# Mutations in a minibinder against UPF0598 protein F59C6.12-like

The target was UPF0598 protein F59C6.12-like isoform X1 from *Folsomia candida*, possibly a single domain of it.

Target sequence: MLQRFLRRNYSQVVYKQGQENHKDPKIREYFYFVDHNGMLFLDDSRMKNFTSAFKDPVFLTFFLRNLKHNPYSDYKDAFPYVSLCGVERNYTRCDDLPIVFTKLTGSTLHYGYYTDKLTVNFFPEKLQIASNGRLYHPTFLKLPKVENGLLRSQLVMDLSSKLIYDTNNKAIGIRWDGKETLFSIK

Starting binder sequence: MSLEEIAEEIVKRVPNAAAWIERINEYTKDPEEAVELVKAMIKYAKENGLKSTEETLKVILKIFEEESKE

All structures and outcomes below come from a structural model and are plausible predictions that no experiment has checked.

## Trial 1: Ala18 to Phe, Glu66 to Gln

In the starting binder, Ala18 (helix 2) was mutated to Phe and Glu66 (helix 4) to Gln. Neither had assignable contacts, because the model could not place this binder reliably on the target.

The variant ranked worse, and the starting sequence remained the working design. Its placement was also uncertain, so contacts could not explain the difference.

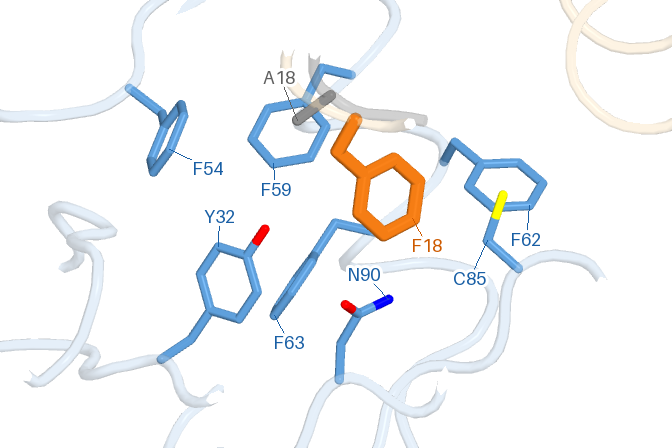
Ala18 to Phe near target Tyr32, Phe59 and Phe62, with the old side chain gray, the new one orange and target residues blue. Each close-up shows one of several predicted models, with close polar atoms joined by dashes; some don't hold up in repeat predictions, and the text doesn't count them.

## Trial 2: Asn25 to His, Ser52 to Arg

Asn25 in helix 2 became His, and Ser52 in helix 4 became Arg, again with no reliable contacts beforehand.

The predicted effect was positive, and the variant became the working design. It now had a defined position: His25 hydrogen-bonded to target Asp56 and lay against Val58, while Arg52 rested on target Lys26, close to the like-charged Arg28. The longer side chains may have anchored both helices, though their contributions were not separated.

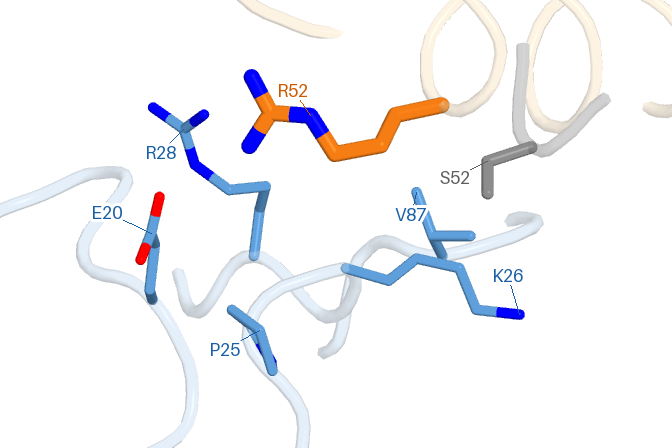
Ser52 to Arg with target Glu20, Pro25, Lys26, Arg28 and Val87.

## Trial 3: Glu22 to Arg, Val59 to Leu

Glu22 (helix 2), which only grazed target Phe54, Lys55 and Asp56, was changed to Arg. Val59 (helix 4), which sat against target Phe62 and Cys85, was changed to Leu.

Predicted affinity was far lower, and both mutations were discarded. The binder no longer docked convincingly. Leucine may have crowded the interface, or arginine may have suited the surface around target Phe54 and Lys55 poorly.

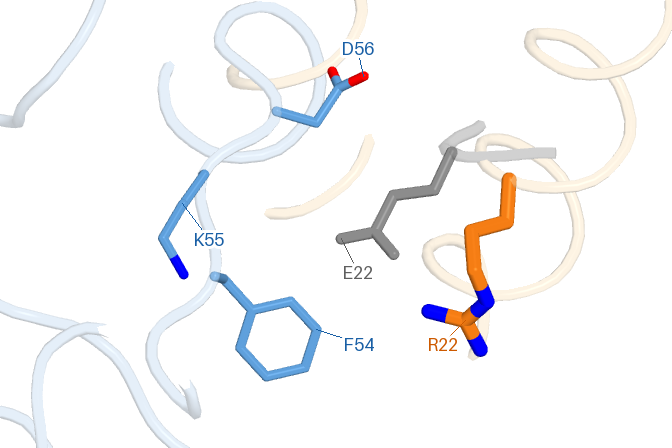
Glu22 to Arg beside target Phe54, Lys55 and Asp56, with the designs superimposed.

## Trial 4: Ile6 to Leu, Glu22 to Met, His25 to Asp

Ile6 in helix 1, which had no lasting contact with the target, became Leu. The marginally engaged Glu22 became Met, and His25, hydrogen-bonded to target Asp56, became Asp.

This variant was expected to be a stronger binder and replaced the working design. Met22 lay against target Phe54 and Asp56, and binder Ala17 gained contact with target Cys85, while binder Glu67 left target Val58. Leu6 stayed out of the interface. Asp25 gave up the hydrogen bond and put a negative charge beside target Asp56, so the nonpolar contact of Met22 was the likeliest source of the gain, although it was not tested alone.

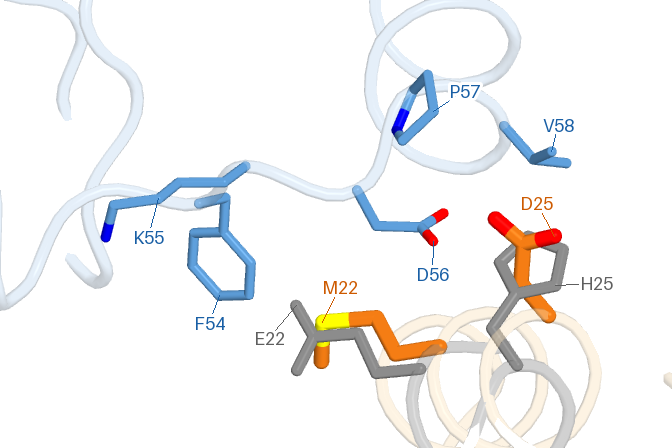
His25 to Asp and Glu22 to Met, with target residues Phe54 through Val58.

## Trial 5: Thr56 to Asn, Glu67 to Leu

Two helix 4 residues were mutated. Thr56, hydrogen-bonded to the backbone of target Val87, became Asn, and Glu67, in a salt bridge with target Lys117, became Leu.

The pair ranked far worse and was dropped. No dependable binding position remained. Disrupting either polar interaction could have been responsible.

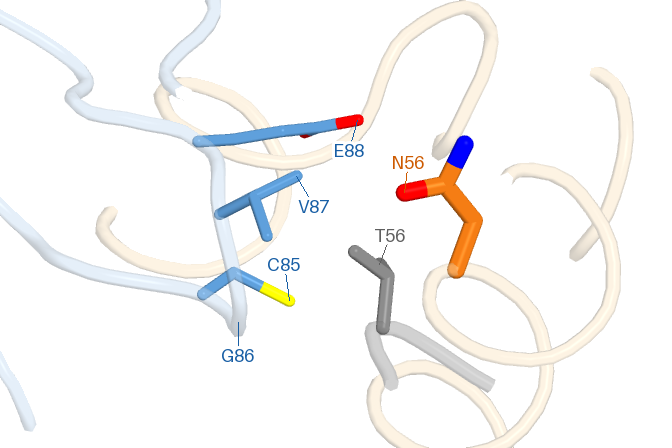
Thr56 to Asn near target Cys85, Gly86, Val87 and Glu88, with the designs superimposed.

## Trial 6: Asp25 to His, Thr56 to Asn

Asp25, lying against the like-charged target Asp56, was returned to His. Thr56, the partner of the target Val87 backbone, was again changed to Asn.

The predicted effect was strongly negative, leaving the working design unchanged. The model could not settle on a placement. Since His25 had been accommodated earlier, suspicion fell on Asn56, which can form hydrogen bonds but differs from threonine in reach and shape.

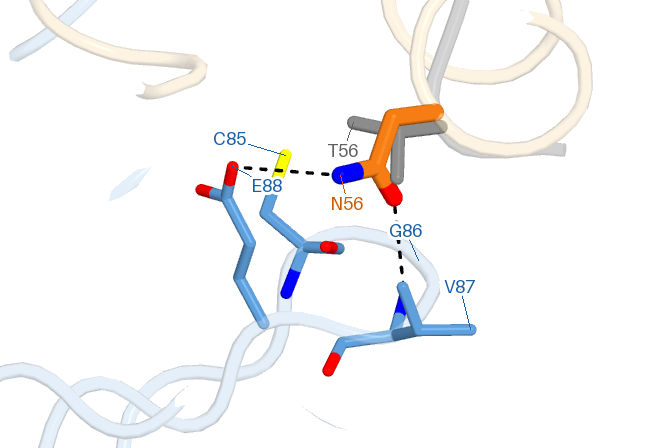
Thr56 to Asn with target residues Cys85 through Glu88.

## Trial 7: Ala18 to Lys, Thr56 to Glu, Phe64 to Val

Ala18, which touched target Phe59, became Lys. Thr56, bonded to the target Val87 backbone, became Glu, and Phe64 (helix 4), which rested on target Val58, became Val.

The variant was expected to be a much weaker binder and was set aside. Its docking was unreliable, and each mutation offered a possible cause. Lysine brought bulk and charge to an aromatic surface, glutamate could not donate a hydrogen bond as threonine can, and valine offered less nonpolar surface than phenylalanine.

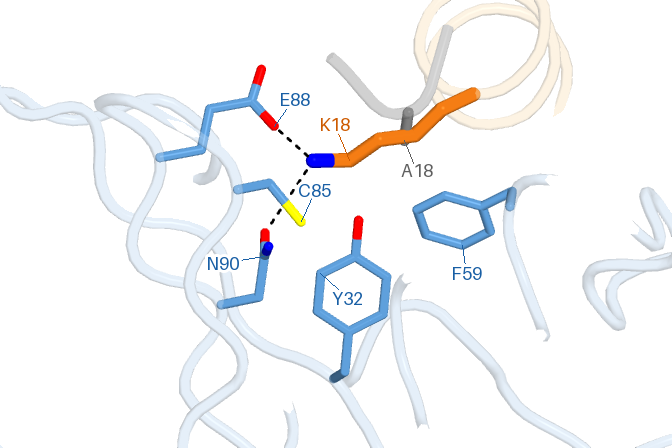
Ala18 to Lys among target Tyr32, Phe59, Cys85, Glu88 and Asn90.

## Trial 8: Thr56 to Asn, Val59 to Ala

Thr56, with its hydrogen bond to target Val87, was mutated to Asn, and Val59, in contact with target Phe62, was shortened to Ala.

Predicted affinity fell sharply, and neither mutation was kept. The complex again lacked a trustworthy arrangement. Its resemblance to the other Asn56 variants pointed to that residue and left the effect of Ala59 unresolved.

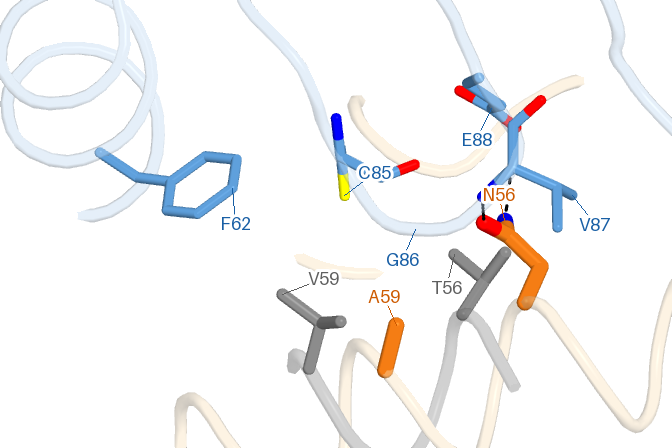
Thr56 to Asn and Val59 to Ala, with target Phe62 and Cys85 through Glu88.

## Trial 9: Asn16 to Asp, Ala17 to Phe

Asn16, in the loop before helix 2, lay against target Tyr30 and became Asp. Ala17 touched target Cys85, hydrogen-bonded through its backbone to target Glu88, and became Phe.

The variant ranked far worse and was rejected. It could not be positioned with confidence. A phenyl ring may not have fitted where the backbone approached the target so closely, and Asp16 may have been repelled by target Glu88.

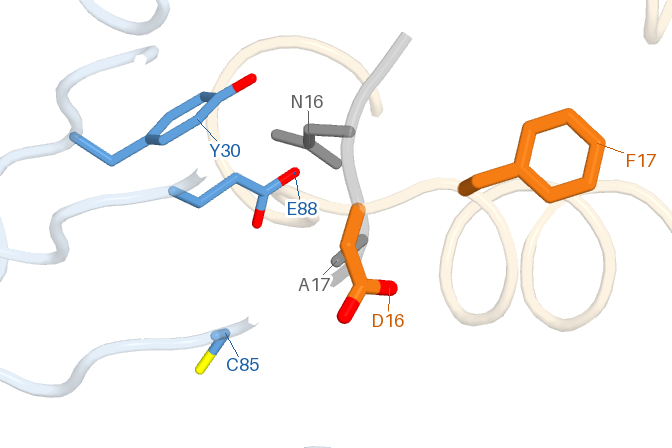
Asn16 to Asp and Ala17 to Phe beside target Tyr30, Cys85 and Glu88.

## Trial 10: Asp25 to Ile, Val59 to Ser

Asp25, next to target Asp56, was replaced by Ile, and Val59, against target Phe62, by Ser.

A much weaker binder was predicted, so the working design stood. No clear docking emerged. Isoleucine removed the charge repulsion but offered target Asp56 no polar partner, while serine put a hydroxyl on a nonpolar patch; either might have been costly.

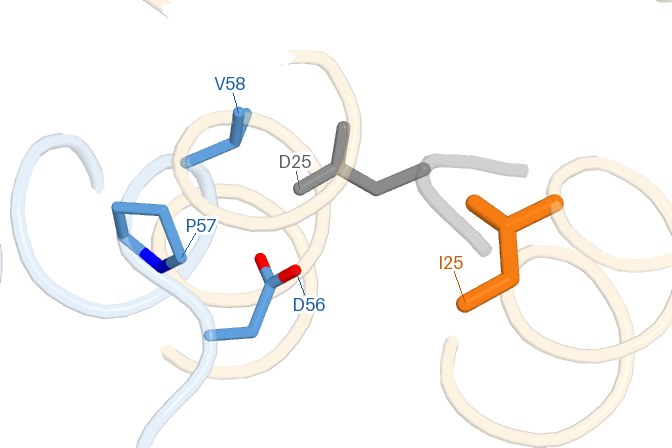
Asp25 to Ile near target Asp56, Pro57 and Val58, with the designs superimposed.

## Trial 11: Arg52 to Trp, Phe64 to Met

Arg52 formed a salt bridge with target Glu20, hydrogen-bonded to the Pro25 backbone and lay along Lys26. It was mutated to Trp, and Phe64, on target Val58, to Met.

The predicted effect was large and negative, and the variant was abandoned. The binder adopted a different pose, with Trp52 against target Ile164, Tyr165, Asp166, Ile172, Glu180 and Leu182, and Met64 making no sustained contact. Arginine's polar interactions had probably helped hold the original site, though the loss of Phe64 may also have mattered.

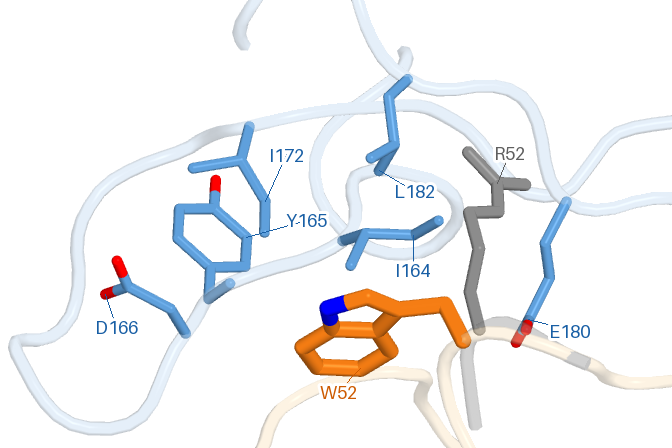
Arg52 to Trp with target Ile164, Tyr165, Ile172, Glu180 and Leu182, the earlier binder overlaid on the variant's pose.

## Trial 12: Ala17 to Asn, Ile63 to Leu

Ala17, close against target Cys85 and Glu88, became Asn. Ile63 (helix 4), which contacted target Phe62, became Leu.

Predicted affinity was much lower, and the mutations were not retained. The binder's position became uncertain. As with Phe17, a larger side chain may have obstructed a close approach, but the altered branching of Leu63 could not be excluded.

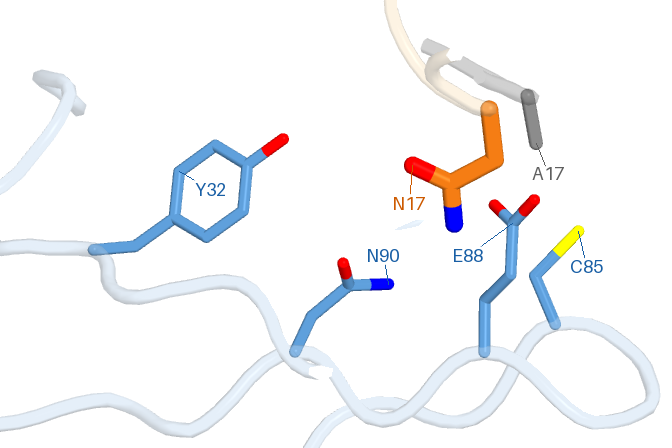
Ala17 to Asn among target Tyr32, Cys85, Glu88 and Asn90.

## Trial 13: Val59 to Ala, Glu67 to Leu

Val59, against target Phe62, was mutated to Ala, and Glu67, paired with target Lys117, to Leu.

The combination ranked better and became the working design. Ala59 touched target Cys85, and Leu67 lay against Lys117 in place of the salt bridge. Binder Thr56 and Ile60 also gained contact with target Cys85, and binder Ile21 with target Phe62, suggesting that the smaller alanine let the helices settle closer. Both mutations had previously ranked far worse alongside Asn56, which further implicated that residue.

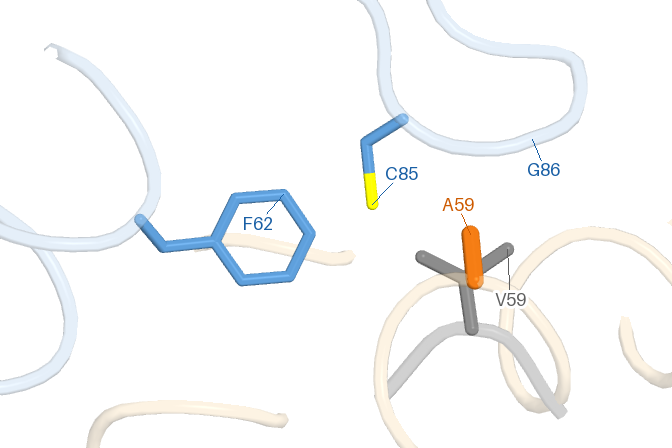
Val59 to Ala beside target Phe62, Cys85 and Gly86.

## Trial 14: Arg13 to Lys, Asp25 to His

Arg13 in helix 1, which made no regular target contact, became Lys. Asp25, lying on target Val58 and the like-charged Asp56, became His.

Predicted affinity was higher, and both mutations were carried forward. His25 hydrogen-bonded to target Asp56 and lay across Pro57 and Val58, while Lys13 remained uninvolved. Exchanging repulsion for a hydrogen bond probably explained the gain, and implied that trial 4 had improved despite Asp25.

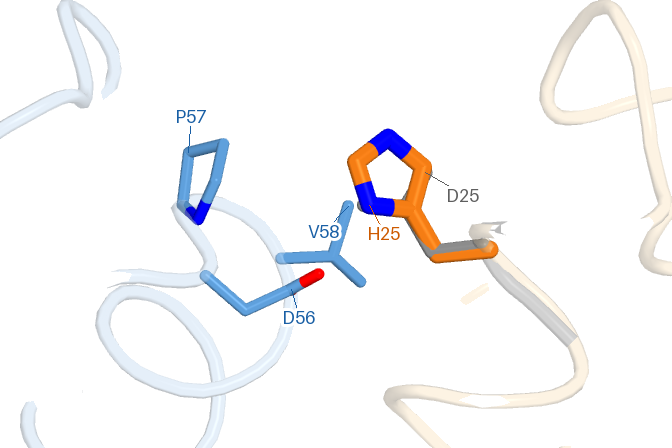
Asp25 to His with target Asp56, Pro57 and Val58.

## Trial 15: Met22 to Lys, Arg52 to Gln

Met22, which covered target Phe54, Asp56 and Phe59, became Lys. Arg52, engaged with target Glu20, Pro25, Lys26 and Val87, became Gln.

The variant was expected to bind far more weakly and was not adopted. Lys22 merely brushed target Asp56. Gln52 hydrogen-bonded to the target Lys26 backbone but could not replace the Glu20 salt bridge. Binder Glu55 also lost its salt bridge to target Lys26, and binder Ile60 left target Cys85. New contacts from binder Leu67 and Glu70, to target Val58 and Lys117 respectively, apparently did not compensate for losses on both helices.

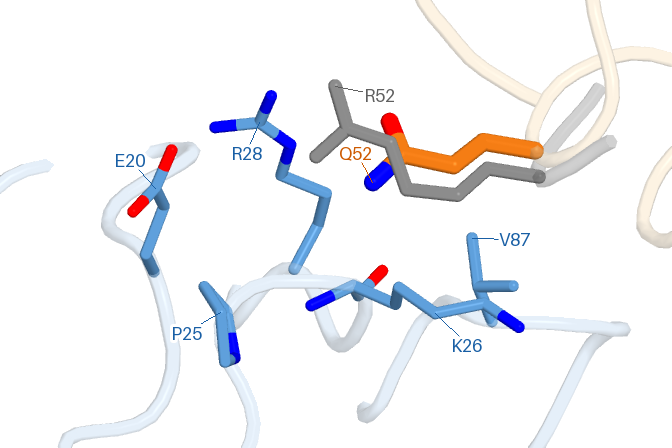
Arg52 to Gln among target Glu20, Pro25, Lys26, Arg28 and Val87.

## Trial 16: Tyr27 to Leu, Thr56 to Asn

Tyr27 (helix 2), which had no persistent target contact, became Leu. Thr56, nestled against target Cys85 and Glu88 and bonded to the Val87 backbone, became Asn.

This variant ranked far worse and was discarded. The binder shifted, and neither new residue held a contact. Binder Arg52 lost its salt bridge to target Glu20, and binder Leu67 left target Lys117. Threonine probably helped fix the position of helix 4, although Leu27 could have affected the binder's own fold.

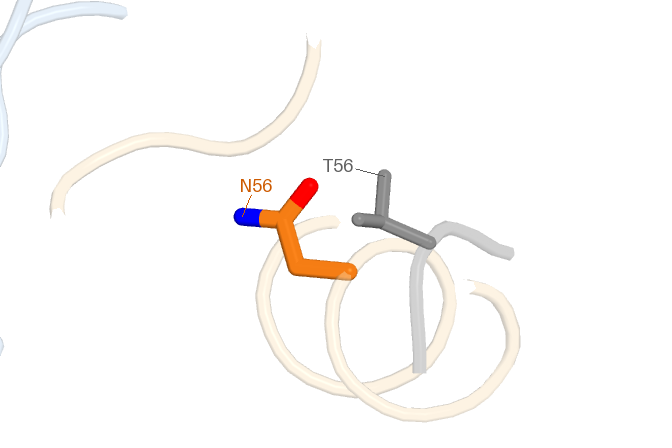
Thr56 to Asn, with the earlier binder overlaid on the variant's pose and no target residue near enough to draw.

## The final design

The best design came from trial 14. It ranked far better than the start and had a confidently predicted interface.

Final binder sequence: MSLEELAEEIVKKVPNAAAWIMRIHEYTKDPEEAVELVKAMIKYAKENGLKRTEETLKAILKIFEELSKE

It differed from the start by Ile6 to Leu, Arg13 to Lys, Glu22 to Met, Asn25 to His, Ser52 to Arg, Val59 to Ala and Glu67 to Leu.

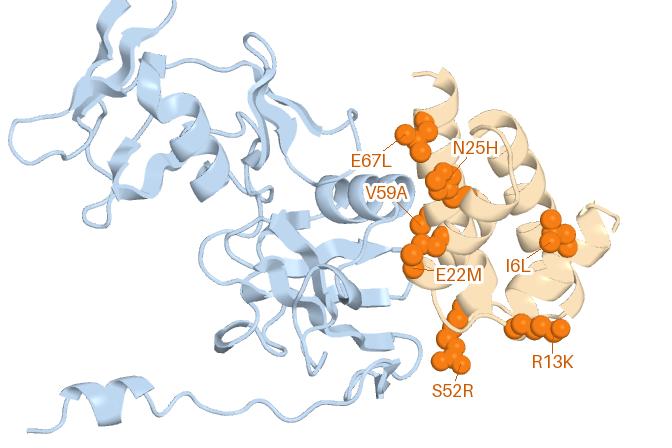
The final complex, with the target pale blue, the binder pale orange and side chains differing from the start as orange spheres.

## What the predictions favored against this target

Binder helices 2 and 4 carried the interface. Because mutations were always made in groups, the preferences at individual positions were inferred.

The predictions favored a nonpolar center, with binder Ile21, Met22, Ile63 and Phe64 covering target Phe54, Val58, Phe59 and Phe62. Small side chains suited the closest approaches: binder Ala18 against target Phe59, and binder Ala17 and Ala59, alongside Ile60, against target Cys85.

Around this center, they favored specific polar partners. Binder Thr56 supplied a compact hydrogen-bonding side chain for the target Val87 backbone, His25 a bonding partner for target Asp56, and Arg52 a long cation for target Glu20. Binder Glu55 paired with target Lys26, and Glu70 with target Arg65 and Lys117, while position 67 tolerated leucine in place of glutamate.

The clearest change to avoid was replacing binder Thr56, since every variant that did so ranked far worse. The predictions also disfavored variants with larger residues at binder positions 17 or 18, a positive charge at 22, leucine or serine at 59, or the loss of Arg52, and they argued against a negative charge facing target Asp56.